# Reading a minibinder's interface with an ArsR-family regulator

The starting design is an 80-residue minibinder that lays two helices against its target, an ArsR-family transcriptional regulator from Kutzneria sp. All structures and binding outcomes here are computed, not measured.

Target sequence: MRMPAEPASLASVTETALSTAEAEELAHVLRAIADPVRLRLLSLIATHPGGQACVYDLSSEFDLTGPTISHHLKVLRAAGLVGTTRDGNRIHHWVVPASLARLSIALAPKESV

Starting binder: HNMTRAERIVAYRKFLVELEKSIAMDRADHAKWAAVLAKDPDGEEADMIRDYLGFLEEYIEENKESYRDTLAKLEADLAA

Structure prediction before any mutation:
């Protein structure tokens, strides 16, 4: 089974000023989802029966080629947003819930005093 | 519930058929995109196609290995 690279804990934008490295790390993850195709891929994977989908499943739902879908999935995997698993005879992709949660926490507003 | 020997034999045969189908599908897709790449090896999409061909080759090899392992298990159960 191929697990995604576990993303490091993301620094909060609102609690202290980000370092350059922290801003680069967060921007990398945000850049991976700042694309309509990749947002649709995340949504289609998360809502697919069983919560995972192979490239052929995803190709049938887009007017995009297998290489193009595979490229977008690679970008999402590199950002830690998508994992892979071998389900019998196919490689399936699934959305990493912890990665979405870390993004939500990183962007959460600071509570007022 | 543990599977009986008879139940395992049925499951192994079914899985071997599914592996053959997956390998055939991946080989067909590989041939399609290898032909596209051959016509335009320096094209704008060539690197994405090369990456995809590499993934298909890896999947095919993994499924061939799984086929050999499953066949060995089937043969062991049939000989028992």

The binder's first helix runs along the target's G88–N89 loop, with D26 reaching target Y56 and R90, and W33 resting on target T65 and P67. On the second helix, Y52 covers target G66, P67 and S70, while D51, E58 and E62 form salt bridges with the target's K74, R2 and R86.

Each candidate is built on the best design so far, called the reference, and compared with it. Residues belong to the binder unless marked as the target's.

## F55Y + N63D

True or false: this candidate binds less tightly than the reference.

Prediction: true, it binds less tightly.

F55 only grazes target S70 and R77, whereas N63 hydrogen-bonds to target R86 and the backbone of target N89. Aspartate cannot donate hydrogen bonds as asparagine does, which may matter. However, the candidate has no reliable pose, so neither mutation can be singled out.

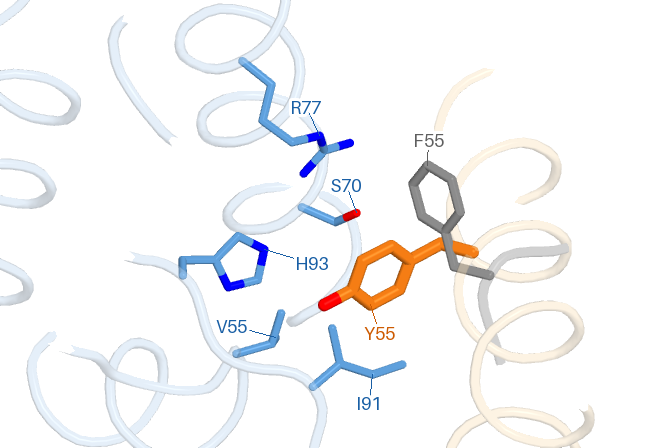
F55Y near target V55, S70, R77 and I91, with the old side chain gray, the new one orange and target residues blue. These views use one predicted model apiece and draw its polar contacts as dashes; the description keeps to bonds found in a majority of the models.

## L56E + E62Y

What affinity change is expected for L56E + E62Y?

Prediction: a decrease.

L56 hardly meets target Y56, but E62 pairs with both target R2 and R86. A neutral tyrosine cannot replace those salt bridges. That is a plausible cost, although the new placement is too uncertain to check and L56E may contribute.

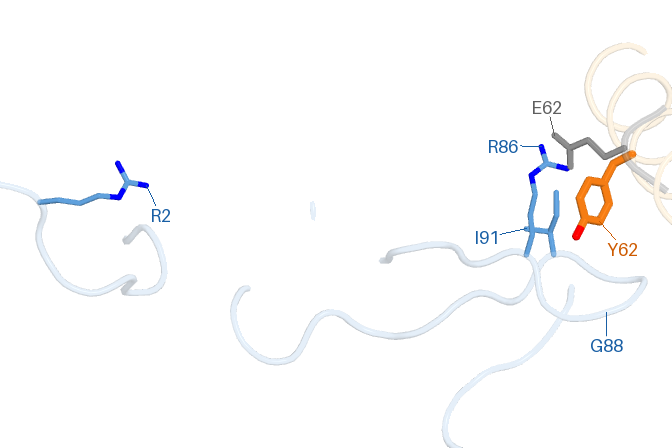
E62Y with target R2, R86, G88 and I91.

## M48N + Y59E

True or false: M48N + Y59E strengthens binding.

Prediction: true, binding improves.

Y59 simply lies against target I91. E59 keeps that contact, hydrogen-bonds to the same residue's backbone and forms a salt bridge with target R90. N48 retains methionine's packing on target H71, adds a hydrogen bond to it and touches target P67. F55 also settles onto target V55 and I91. Either mutation could drive the gain, and both enter the reference.

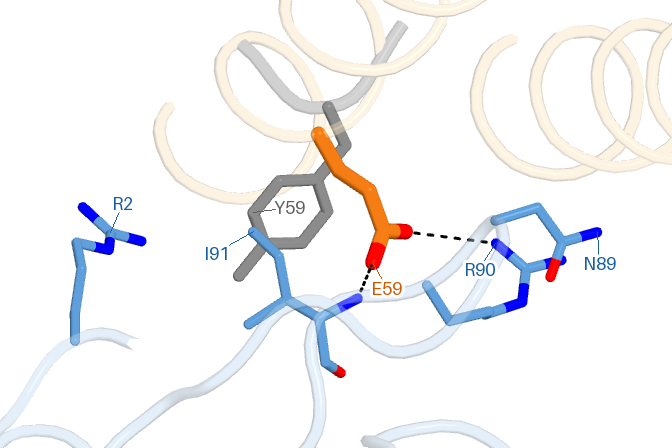
Y59E with target R2, N89, R90 and I91.

## W33R + I49V

Would you expect W33R + I49V to loosen the binder's hold?

Prediction: yes, it loosens greatly.

In the reference, W33 and I49 both pack against target P67. The candidate docks differently, with R33 hydrogen-bonding to target N89 and the backbone of target G88, and V49 touching target N89. Losing nonpolar cover over the proline may be what dislodges the original arrangement.

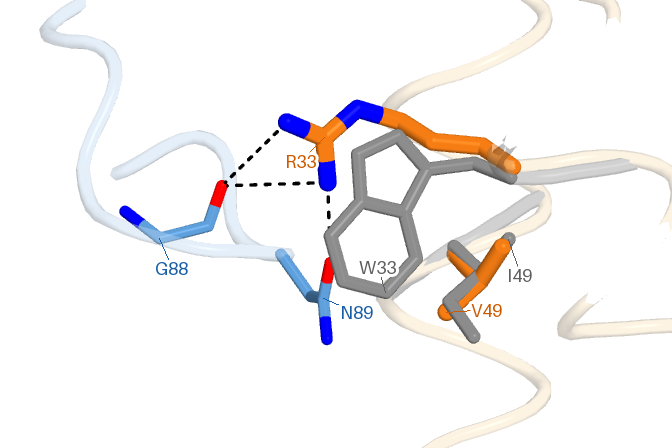
W33R + I49V near target G88 and N89, with the old binder laid onto the new pose.

## W33L

If we introduce W33L, should the binder improve?

Prediction: no, expect a steep decline.

This time tryptophan changes alone, and no trustworthy pose emerges. Leucine is also hydrophobic, so greasiness is apparently insufficient. The broad, flat ring seems necessary to cover target T65 and P67.

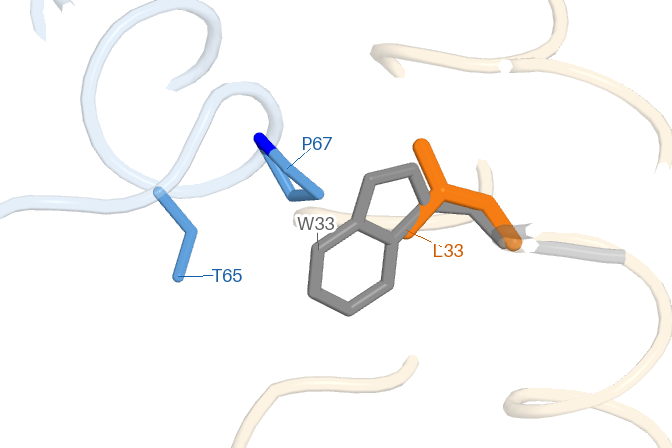
W33L overlaid on the earlier pose, beside target T65 and P67.

## F15R + F55Q

True or false: this candidate binds less tightly than the reference.

Prediction: false; binding is roughly equal.

F15 rests on target G88, while R15 hydrogen-bonds to target N89 but brings positive charge near target R86. Q55 trades packing on target V55 and I91 for a hydrogen bond to target S70. Gains and losses may cancel, and the reference stays.

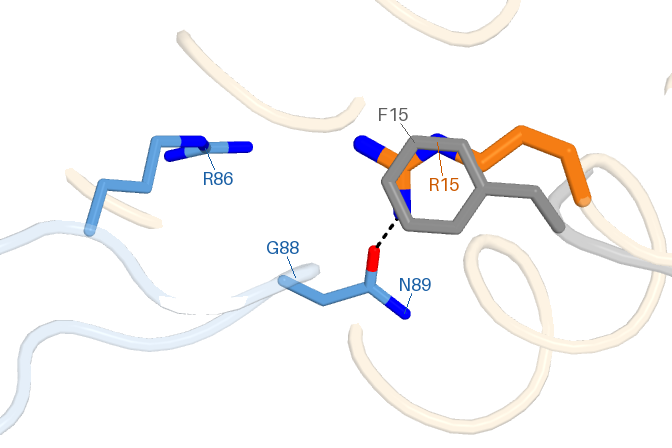
F15R with target R86, G88 and N89.

## S22G

What should S22G do to affinity?

Prediction: increase it.

Serine hydrogen-bonds to target R90 and the backbone of target N89. Glycine offers only a backbone hydrogen bond to target R90, so the contacts alone do not explain the gain. Perhaps removing the side chain lets the helix sit more comfortably against the loop. G22 joins the reference.

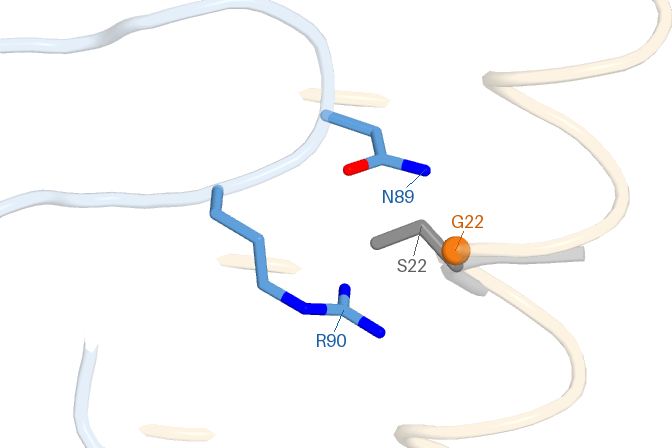
S22G with target N89 and R90.

## D26S + F55P

True or false: D26S + F55P strengthens binding.

Prediction: false; binding gets much weaker.

D26 hydrogen-bonds to target Y56 and pairs with the charge of target R90, whereas S26 manages only a hydrogen bond to that arginine. P55 loses phenylalanine's packing on target V55 and I91, and proline tends to distort helices. New hydrogen bonds from D29 and E45 evidently fail to compensate.

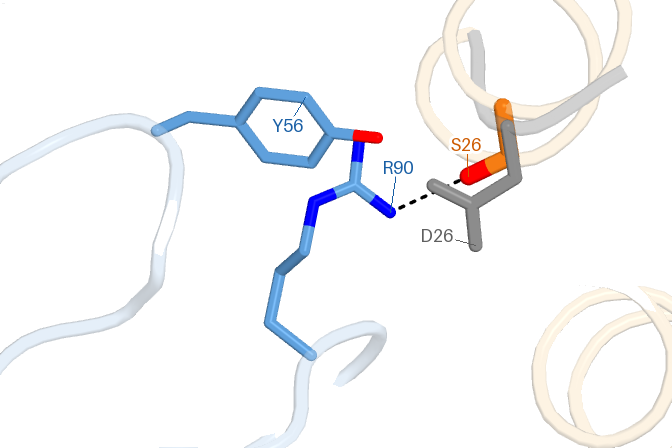
D26S with target Y56 and R90.

## G22Y + S66H

Would G22Y + S66H loosen the binder's grip?

Prediction: yes, sharply.

Where glycine has no side chain, tyrosine presses against target Y56, N89 and R90. H66 replaces serine's hydrogen bond to target R86 with packing. Meanwhile, D26 loses its salt bridge, and Y52 and F55 each lose a hydrophobic contact, suggesting that the added bulk wedges the surfaces apart.

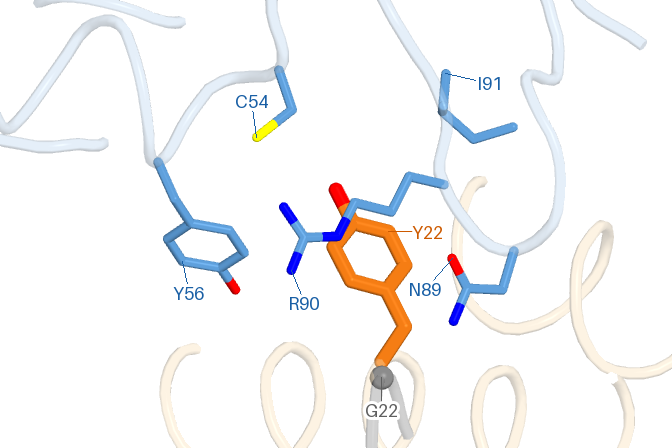
G22Y with target C54, Y56, N89, R90 and I91.

## Y52L + F55K

Should we expect a better binder from Y52L + F55K?

Prediction: no, expect a much poorer one.

Together, the two rings cover target V55, G66, P67, S70 and I91. Leucine offers less surface, and lysine adds positive charge near an already basic face. Either could hurt, and the candidate finds no dependable pose.

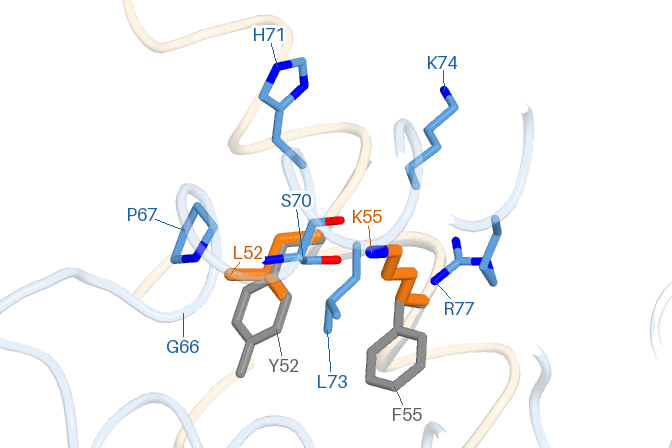
Y52L + F55K overlaid on the earlier pose, near target P67, S70, K74 and R77.

## D29Q + E59A

True or false: this candidate binds less tightly than the reference.

Prediction: true, its binding is weaker.

Q29 packs on target Y56, which aspartate only brushes. A59 still touches target I91 and makes a backbone hydrogen bond to target R86, but gives up the salt bridge to target R90 and the bond to target I91's backbone. Those losses are the likelier cause.

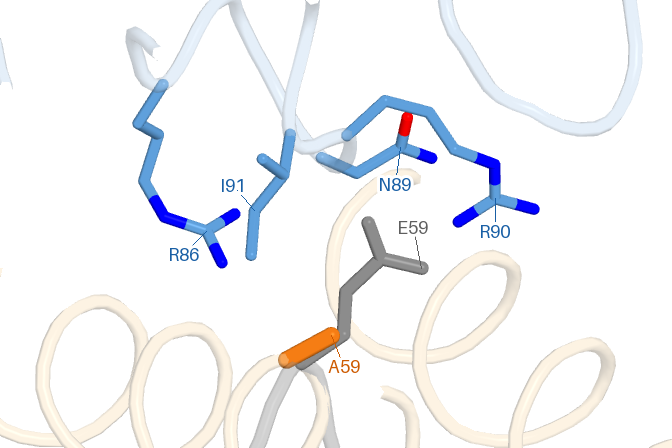
E59A with target R86, N89, R90 and I91.

## M25E + S66D

How is affinity expected to change with M25E + S66D?

Prediction: it rises.

E25 exchanges methionine's packing on target Y56 for a salt bridge with target R90. D66 turns serine's hydrogen bond with target R86 into a salt bridge, and E62 now packs on that arginine too. Both acids suit this positively charged patch, though their shares of the gain are unknown. The pair is carried forward.

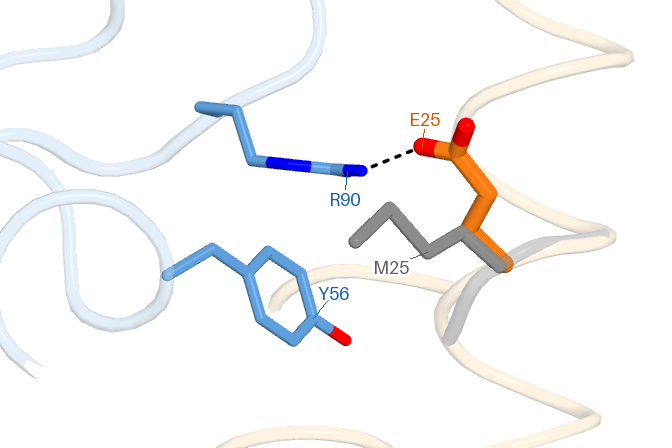
M25E with target Y56 and R90.

## E18S + N48L

True or false: E18S + N48L strengthens binding.

Prediction: false; binding is essentially unchanged.

S18 keeps the backbone hydrogen bond to target N89 and adds another bond to it. L48 still packs on target H71 but loses asparagine's hydrogen bond there and its contact with target P67. The positions may be tolerant, or the effects may offset. The reference keeps E18 and N48.

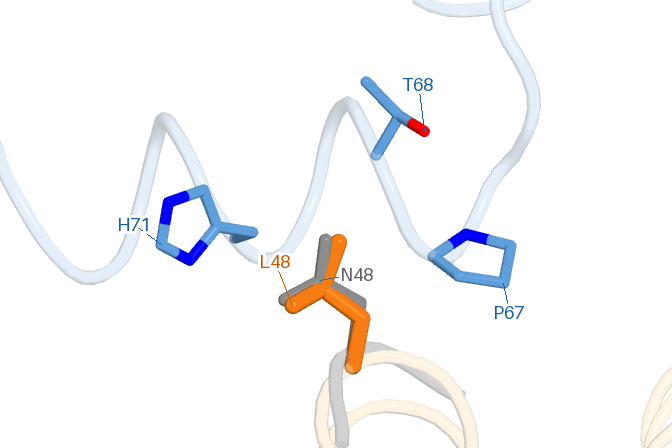
N48L with target P67, T68 and H71.

## E25M + D29K

Would you expect E25M + D29K to loosen the hold?

Prediction: yes, considerably.

Restoring methionine sacrifices a salt bridge to target R90. Both M25 and K29, which replaces a barely engaged aspartate, pack on target Y56, while Y52 slips off target V55. Removing two acids and adding a base probably suits this arginine-rich surface poorly.

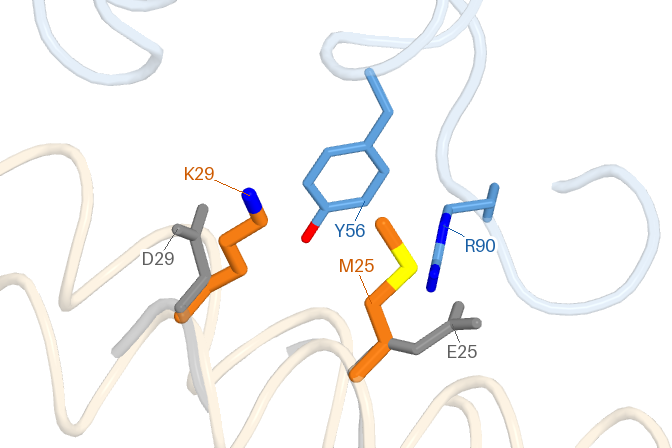
E25M + D29K with target Y56 and R90.

## Y52F + E58D

If we introduce Y52F + E58D, should binding improve?

Prediction: no, expect a decline.

Without the hydroxyl, F52 still covers target G66, P67 and S70 but misses target V55. D58 keeps glutamate's charge, yet is one carbon shorter and no longer holds target R2. Both changes reduce reach, and either may be responsible.

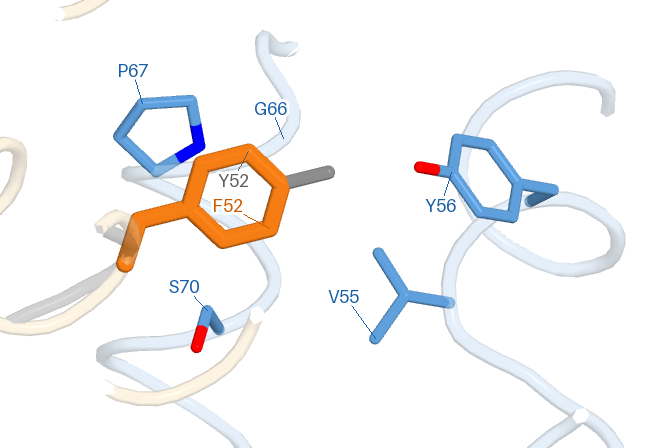
Y52F with target V55, Y56, G66, P67 and S70.

## Y52S

True or false: the Y52S candidate binds less tightly than the reference.

Prediction: true, far less tightly.

Serine has a hydroxyl but no ring to span target V55, G66, P67 and S70, and the candidate cannot be placed with confidence. Since nothing else changes, this is good evidence that Y52 is an anchor, probably through its aromatic surface.

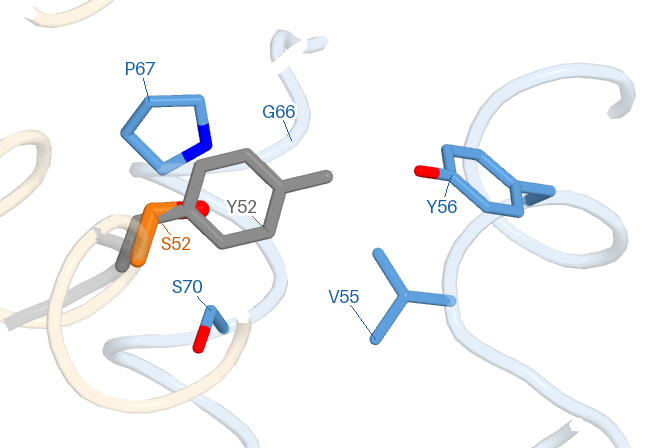
Y52S overlaid on the earlier pose, near target V55, Y56, G66, P67 and S70.

## G22S + E62G

What affinity change should G22S + E62G bring?

Prediction: a drop.

G22 now only skims target N89 and R90, and serine restores hydrogen bonds to both. G62 forfeits the salt bridges to target R2 and R86, and Y52 loses touch with target V55. Serine already fared worse than glycine at position 22, so both mutations plausibly contribute.

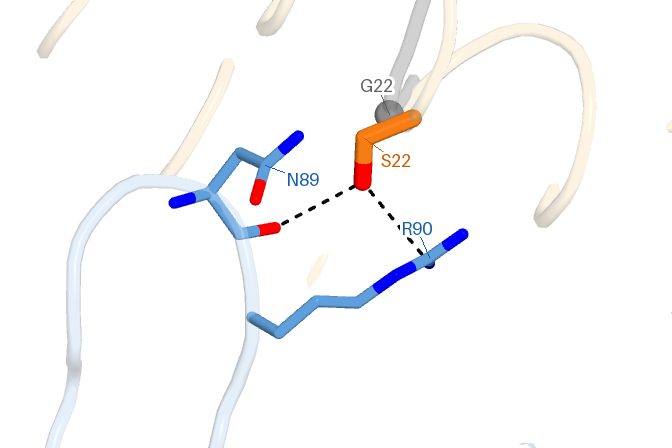
G22S with target N89 and R90.

## G22L

True or false: G22L strengthens binding.

Prediction: false; binding weakens markedly.

Leucine packs on target N89 and R90, which glycine hardly reaches, but E18 loses its backbone hydrogen bond to target N89. Together with the serine and tyrosine results, this suggests the helix needs empty space here to approach the loop.

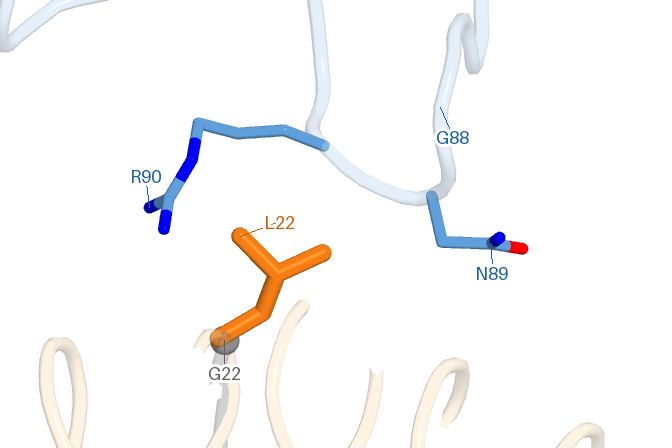
G22L with target G88, N89 and R90.

## What this target wants from a binder

The best design carries S22G + M25E + M48N + Y59E + S66D. It is predicted to bind far better than the start, with a confidently modelled interface.

Final binder: HNMTRAERIVAYRKFLVELEKGIAEDRADHAKWAAVLAKDPDGEEADNIRDYLGFLEEEIEENKEDYRDTLAKLEADLAA

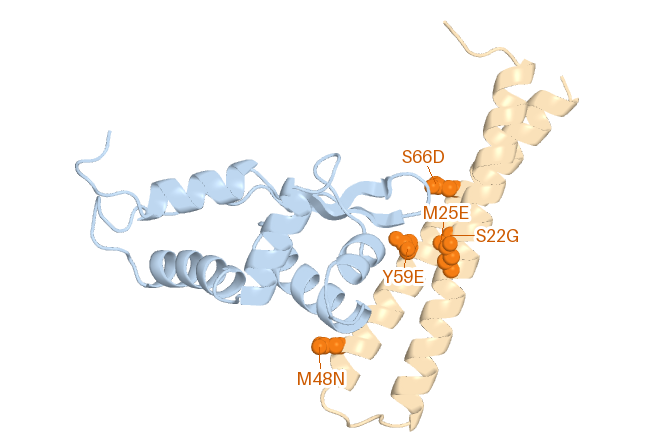
The final complex, with the target pale blue, the binder pale orange and side chains that differ from the start as orange spheres.

The predictions favor large aromatic anchors around target P67: tryptophan at binder position 33 and tyrosine at 52, with I49 alongside. They also favor acids facing the target's arginines. E25, D26 and E59 surround target R90, E62 and D66 engage target R86, and the long side chains of E58 and E62 reach target R2. These acids were only changed in pairs with other residues, so their individual value is less certain.

Beside the target's N89 loop, the predictions favor glycine at position 22, with N63 supplying hydrogen bonds from the other helix. Positions 15, 18, 48 and 55 appear more flexible, each accepting a substitution in a paired test. The changes to avoid are shrinking the aromatic anchors, stripping negative charge from the arginine-facing surface and putting bulk at position 22.